The starting design was a helical minibinder of 79 residues, set against a glutaredoxin family protein from an Actinomycetales bacterium. All structures and binding effects described here were computed, and none was measured.

Target sequence: MVDESATQDAAAGEDVRIVLYTREDCHLCDVAFAIVEQVSLETGDEFIAVDIDYYPELRERFSDDVPVLAVDGRLVARWRFTAEMLRAALGRE

Starting design: MEKLLKALEKMIEEHVSPDEREKVLRALREVVENPNDDEAAEKFINALKSLKNVSEDAVLTMLVIFDVLVRRLRAAQNQ

The binder sat mainly on its first and fourth helices. In helix 1, Leu4 and Ala7 packed against target Val16, while Lys3 paired with target Glu14 and Glu46, and Lys10 with target Asp15. Binder Met11, Glu14 and His15 lay along the target loop at Asp72 and Gly73. In helix 4, Leu60, Thr61, Val64 and Ile65 covered a largely hydrophobic patch including target Val19, Tyr21, Val50 and Leu58. Nearby, binder Asp57 formed a salt bridge with target Arg61, and binder Asp67 hydrogen-bonded to target Tyr55. Lys49, on helix 3, reached target Glu57.

## Design 1: K3V, D57W and T61W

Together, K3V, D57W and T61W made a far poorer predicted binder than the start, with no reliable placement on the target. The mutations removed the charges that binder Lys3 and Asp57 had used in salt bridges, and the Thr61 hydroxyl that had bonded to target Tyr21. The bulky tryptophans may also have crowded helix 4, but the causes could not be separated.

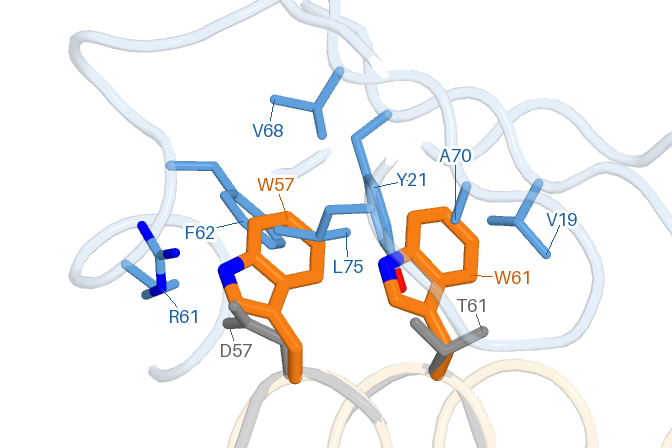
T61W and D57W laid onto the earlier pose near target Val19, Tyr21, Arg61 and Leu75, with old side chains gray, new ones orange and target residues blue. Dashes in these pictures mark polar contacts in a single prediction; a bond that most other predictions lack is treated as absent in the text.

## Design 2: T61Q

T61Q alone brought a large predicted loss. Binder Thr61 had packed against target Val19 and Gly73 and hydrogen-bonded to Tyr21. Glutamine instead touched target Leu75, and the binder adopted a different pose. This suggested that the site suited a compact side chain, able to offer both a methyl group and a hydroxyl at short range.

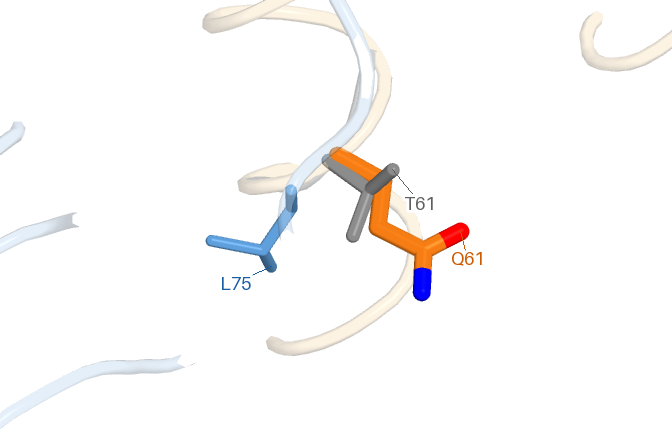
T61Q beside target Leu75, with the old binder laid onto the new pose.

## Design 3: E14R, D57H and T61Q

The combination of E14R, D57H and T61Q was predicted to be very harmful, and its pose was uncertain. Arginine at binder position 14 might have relieved the repulsion from target Asp72, but histidine at 57 gave up the negative charge facing target Arg61. T61Q had already been costly alone, so little could be learned about the other mutations.

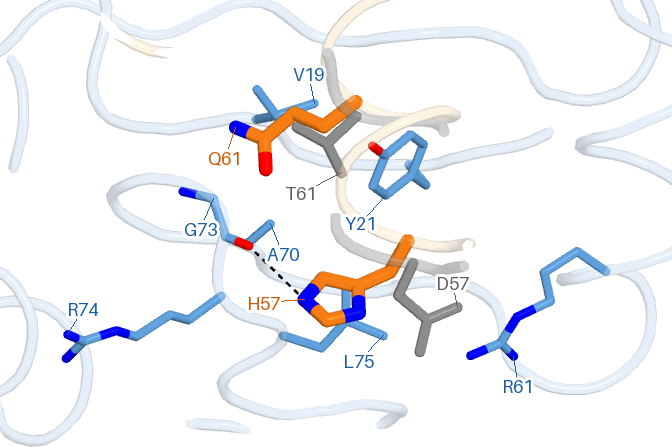
T61Q and D57H near target Val19, Tyr21, Arg61 and Leu75.

## Design 4: H15N, D19E and K49R

With H15N, D19E and K49R, the design was a much poorer predicted binder. Binder His15 had hydrogen-bonded to the backbone of target Asp72 and rested against Gly73, whereas asparagine made no lasting contact. Binder position 19 stayed off the interface, Arg49 kept the salt bridge to target Glu57, and Leu60 gained contact with that glutamate. The lost histidine contacts were the likeliest cause.

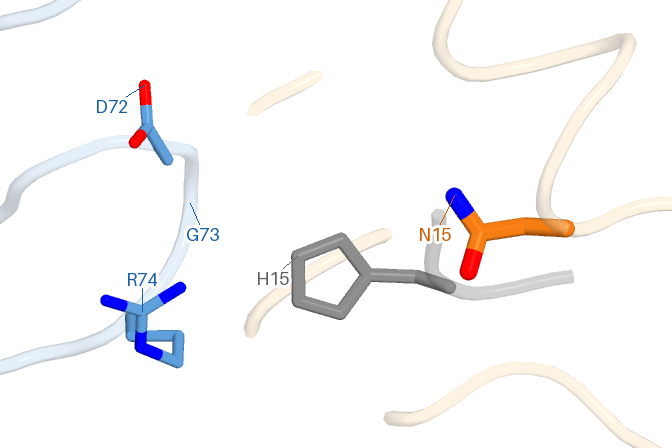
H15N beside target Asp72, Gly73 and Arg74.

## Design 5: D57E

Lengthening an acid in helix 4 through D57E gave a predicted loss. Like aspartate, the glutamate paired with target Arg61 and packed against Leu75, and binder Glu56 now paired with Arg61 as well. These contacts did not explain the decline, and the starting design remained the running best.

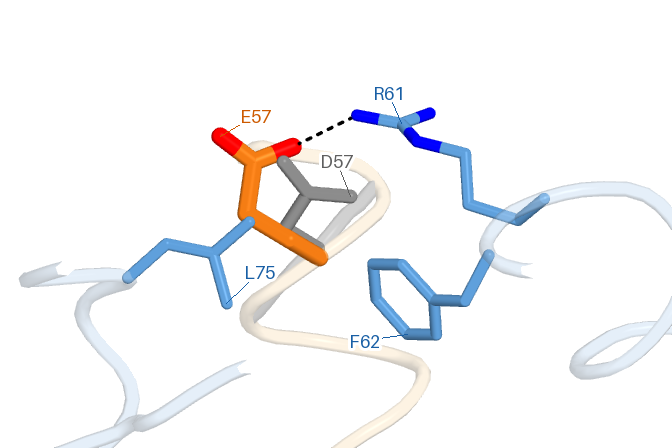
D57E with target Arg61, Phe62 and Leu75.

## Design 6: H15N

On its own, H15N was predicted to be severely harmful, leaving no dependable pose. Asparagine is shorter than histidine and lacks its ring, so it may have been unable to reach the backbone of target Asp72. This mutation could by itself have accounted for the result of design 4.

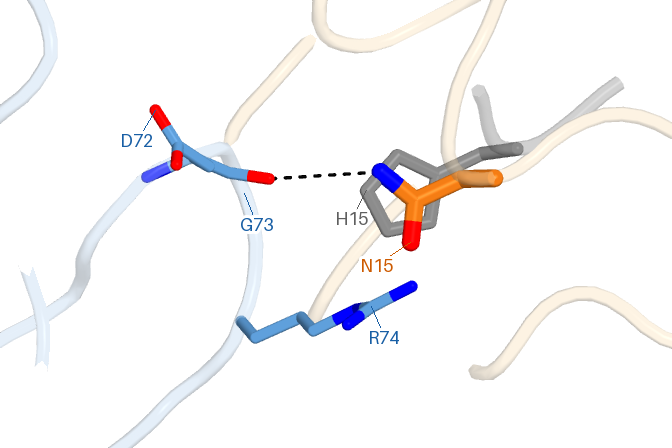
H15N at the target segment from Asp72 to Arg74.

## Design 7: K49R

K49R alone produced a better predicted binder and became the running best. The salt bridge from helix 3 to target Glu57 persisted, and binder Leu60 gained contact with the same glutamate, although His15 no longer packed on target Gly73. Arginine's broad guanidinium group may have held the carboxylate more favorably than lysine's amine. In design 4, H15N had probably masked this benefit.

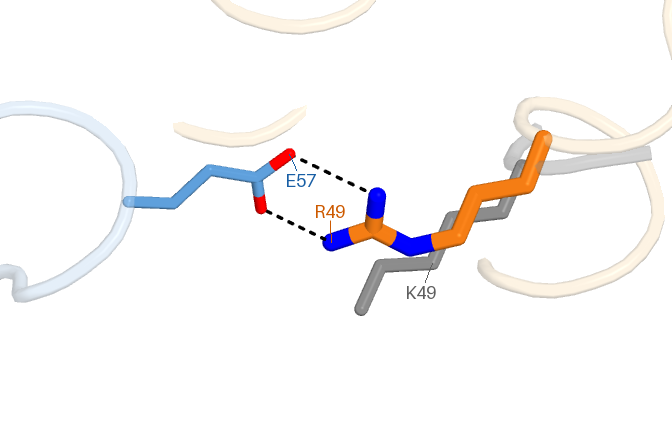
K49R facing target Glu57.

## Design 8: K10R

K10R, in helix 1, added a predicted gain and was carried forward. Lysine had paired with target Asp15. Arginine kept that pairing, added a salt bridge to target Asp72 and hydrogen-bonded to the backbone of Val16, while binder Ala7 gained contact with target Asp15. In this background, the wider reach across the target's loops apparently outweighed the like charge of nearby target Arg17.

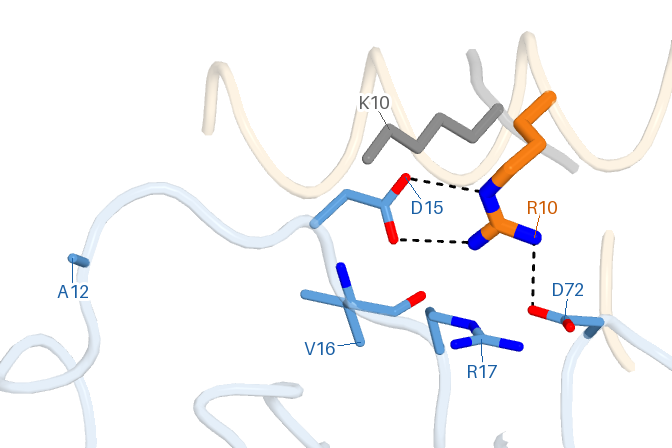
K10R among target Asp15, Val16, Arg17 and Asp72.

## Design 9: H15Q

H15Q made a poorer predicted binder than the running best and was dropped. Glutamine preserved the hydrogen bond to the backbone of target Asp72, so the contacts offered no direct explanation. The loss was smaller than with asparagine, consistent with reach being important, and histidine's rigid ring may have held the bond in place better than a flexible amide.

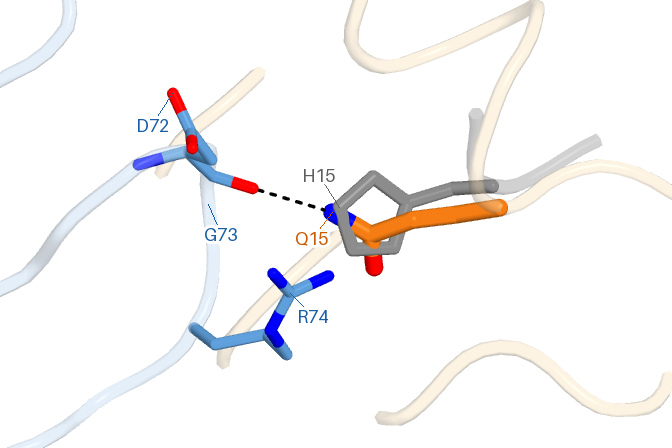
H15Q next to target Asp72, Gly73 and Arg74.

## Design 10: E2A, A7G and E20D

As a group, E2A, A7G and E20D were predicted to be helpful, and all were retained. Binder positions 2 and 20 had no stable target contact before or after. Ala7 had packed against target Asp15 and Val16, which glycine only grazed. Meanwhile, the backbone of binder Lys3 hydrogen-bonded to that of target Val16, and binder Val64 shifted from target Leu58 to Tyr21 and Tyr55. Removing the methyl group may have let helix 1 settle closer, although A7G was never tested alone.

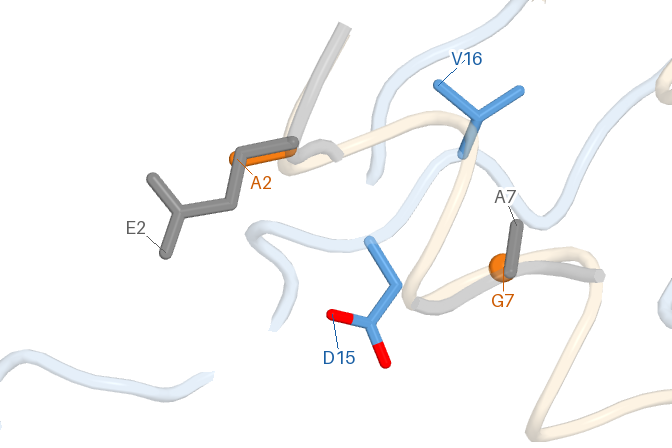
A7G and E2A, shown with target Asp15 and Val16.

## Design 11: G7H, E14Y and A58T

A large predicted loss followed G7H, E14Y and A58T. Binder His7 packed against target Val16 and Arg17 and bonded to the Val16 backbone, while Thr58 bonded to the backbone of target Gly73. However, Tyr14 made no persistent contact, where glutamate had by now formed a salt bridge with target Arg74. Binder Lys3 also lost its backbone bond, and Val64 moved from target Tyr55 back to Leu58. The larger side chains may have unseated the binder despite their new contacts.

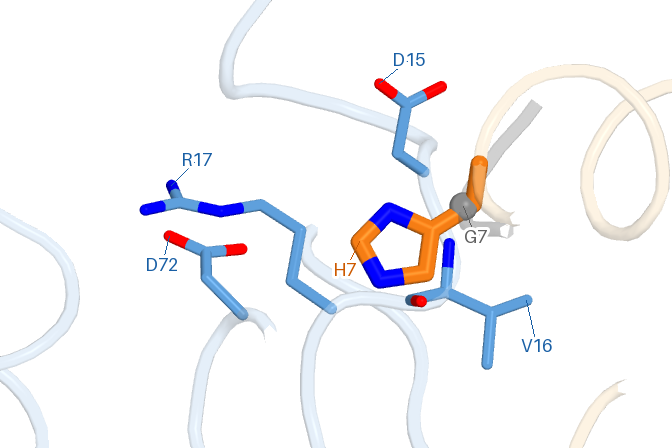
G7H near target Asp15, Val16, Arg17 and Asp72.

## Design 12: M1P, K6R and E14L

M1P, K6R and E14L yielded a better predicted binder, which became the running best. Binder Pro1, like methionine, stayed clear of the target. Arg6 kept the lysine's packing on target Asp15 and added a salt bridge to it, while Arg10 gave up that partner and packed on target Asp72. Leu14 also lay against Asp72, sacrificing the pairing with target Arg74 but removing a repulsion between acids. Either the new salt bridge or this relief could have contributed.

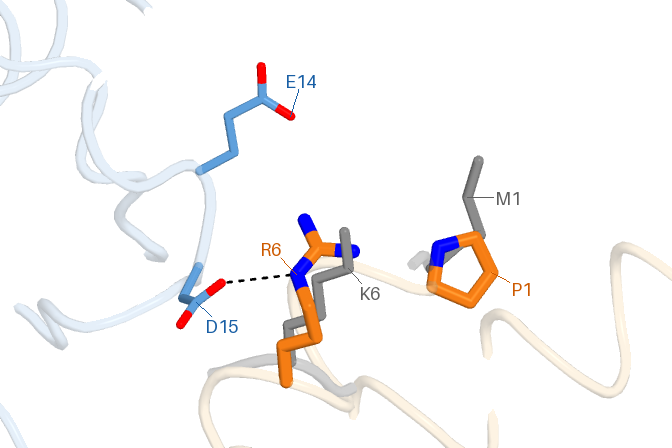
K6R and M1P, shown with target Glu14 and Asp15.

## Design 13: R6G, R49Y and L60G

The mutations R6G, R49Y and L60G were jointly predicted to be harmful. Binder position 6 lost its salt bridge to target Asp15, and Tyr49 did not engage target Glu57. Leu60 had packed against target Glu57, Leu58 and Arg61, whereas glycine only brushed Tyr21. Each mutation removed an interaction, and glycines tend to destabilize helices, so no single cause stood out.

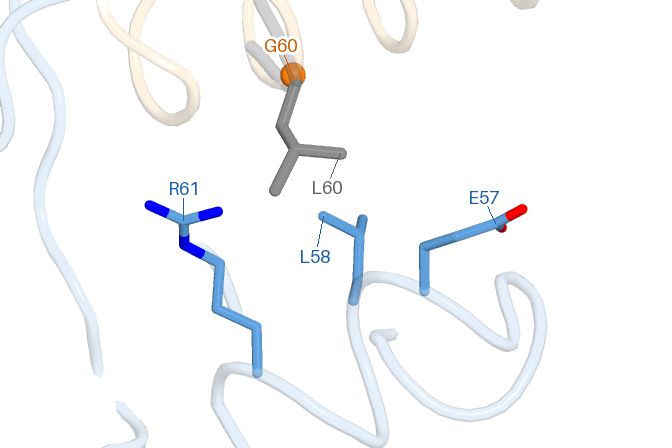
L60G opposite target Glu57, Leu58 and Arg61.

## Design 14: R10E, L60V and R71W

Introducing R10E, L60V and R71W gave a far poorer predicted binder that could not be placed with confidence. Binder Arg10 had paired with target Asp72, which glutamate would be expected to repel. Valine offered less reach than Leu60 toward target Leu58, and tryptophan added bulk where binder Arg71 had scarcely met target Tyr55. Charge reversal was a plausible cause, but it was not isolated.

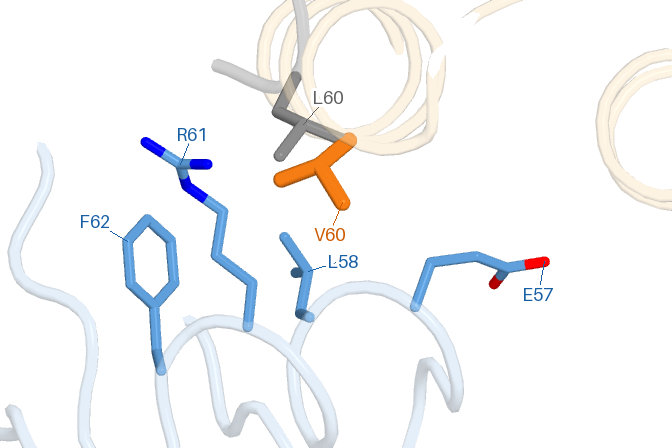
L60V with target Glu57, Leu58, Arg61 and Phe62.

## Design 15: L4Y, V64P and R71V

L4Y, V64P and R71V amounted to a predicted loss. Binder Tyr4 kept contact with target Val16 and extended to Ile48, while position 71 lost its faint contact with target Tyr55. Pro64 still touched target Val50 but left Tyr21 and Tyr55. New contacts elsewhere, including a bond from the binder's Leu60 backbone to target Tyr21, did not compensate. Proline lacks the amide hydrogen needed within a helix and may have distorted helix 4.

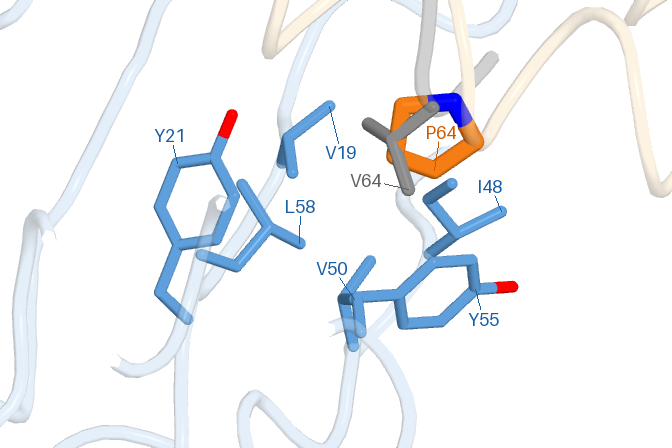
V64P amid target Val19, Tyr21, Val50, Tyr55 and Leu58.

## Design 16: R10H

R10H was predicted to be harmless, though no improvement, and was not adopted. Arginine had packed against target Arg17 and Asp72 and formed a salt bridge with the latter, while histidine made only glancing contact with either. Losing that attraction may have been offset by losing the repulsion from Arg17. With binder Arg6 now holding target Asp15, a positive charge at position 10 appeared dispensable.

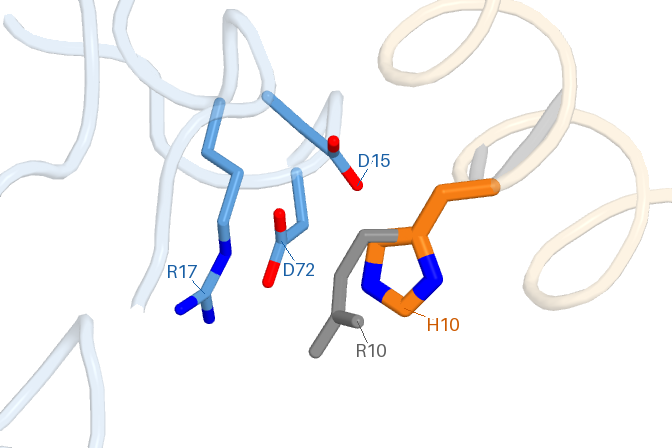
R10H near target Asp15, Arg17 and Asp72.

## Design 17: L14I

L14I left predicted binding essentially unchanged, so leucine stayed. Both side chains packed against target Asp72, suggesting that this binder position accepted a medium-sized uncharged residue with little regard to its branching.

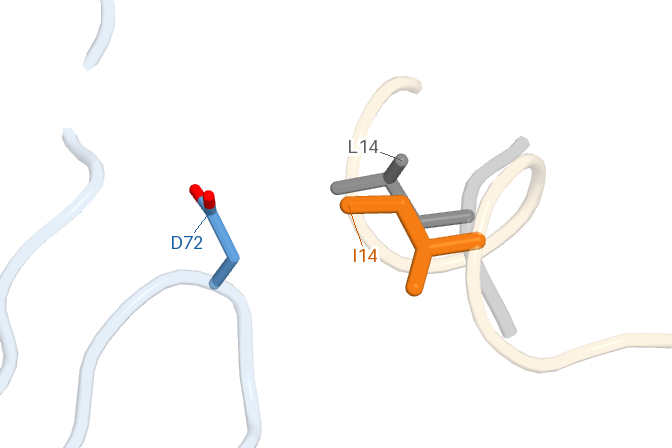
L14I against target Asp72.

## The final design and the target's preferences

Design 12 was the best overall, a far better predicted binder than the start, with a confidently modelled interface. It carried M1P, E2A, K6R, A7G, K10R, E14L, E20D and K49R.

Final sequence: PAKLLRGLERMIELHVSPDDREKVLRALREVVENPNDDEAAEKFINALRSLKNVSEDAVLTMLVIFDVLVRRLRAAQNQ

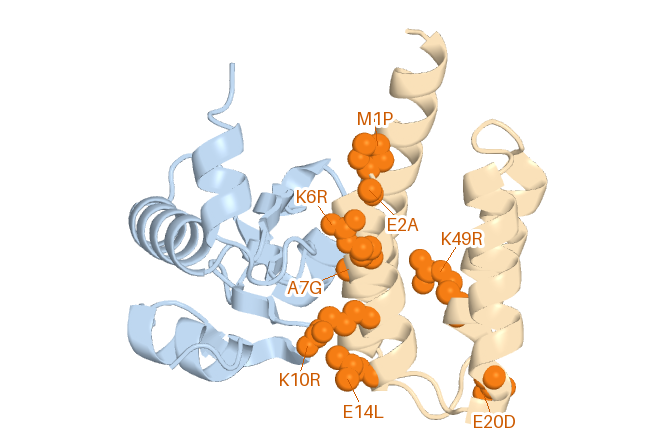
The final complex, with the target pale blue, the binder pale orange and side chains that differ from the start shown as orange spheres.

The predictions favored leaving the binder's helix 4 intact. Compact Thr61 suited target Val19 and Tyr21, and aspartate at 57 was preferred to glutamate opposite target Arg61. Binder Leu60, Val64 and Ile65 supplied hydrophobic packing, and Asp67 bonded to target Tyr55, although none of these was varied alone. In helix 1, histidine at 15 was preferred to either amide for bonding to the backbone of target Asp72.

Around this core, the predictions favored basic binder residues facing the target's acids: Arg49 at Glu57, Arg10 at Asp72 (where histidine eventually did as well), and, on less direct evidence, Arg6 at Asp15 and Lys3 at Glu46. Grouped mutations also pointed to a very small residue at binder position 7 and an aliphatic one at 14. The changes to avoid were glutamine at 61 and asparagine or glutamine at 15 and, more tentatively, bulk at 7, 57 or 61, an acid at 10, a smaller residue at 60 and proline within helix 4.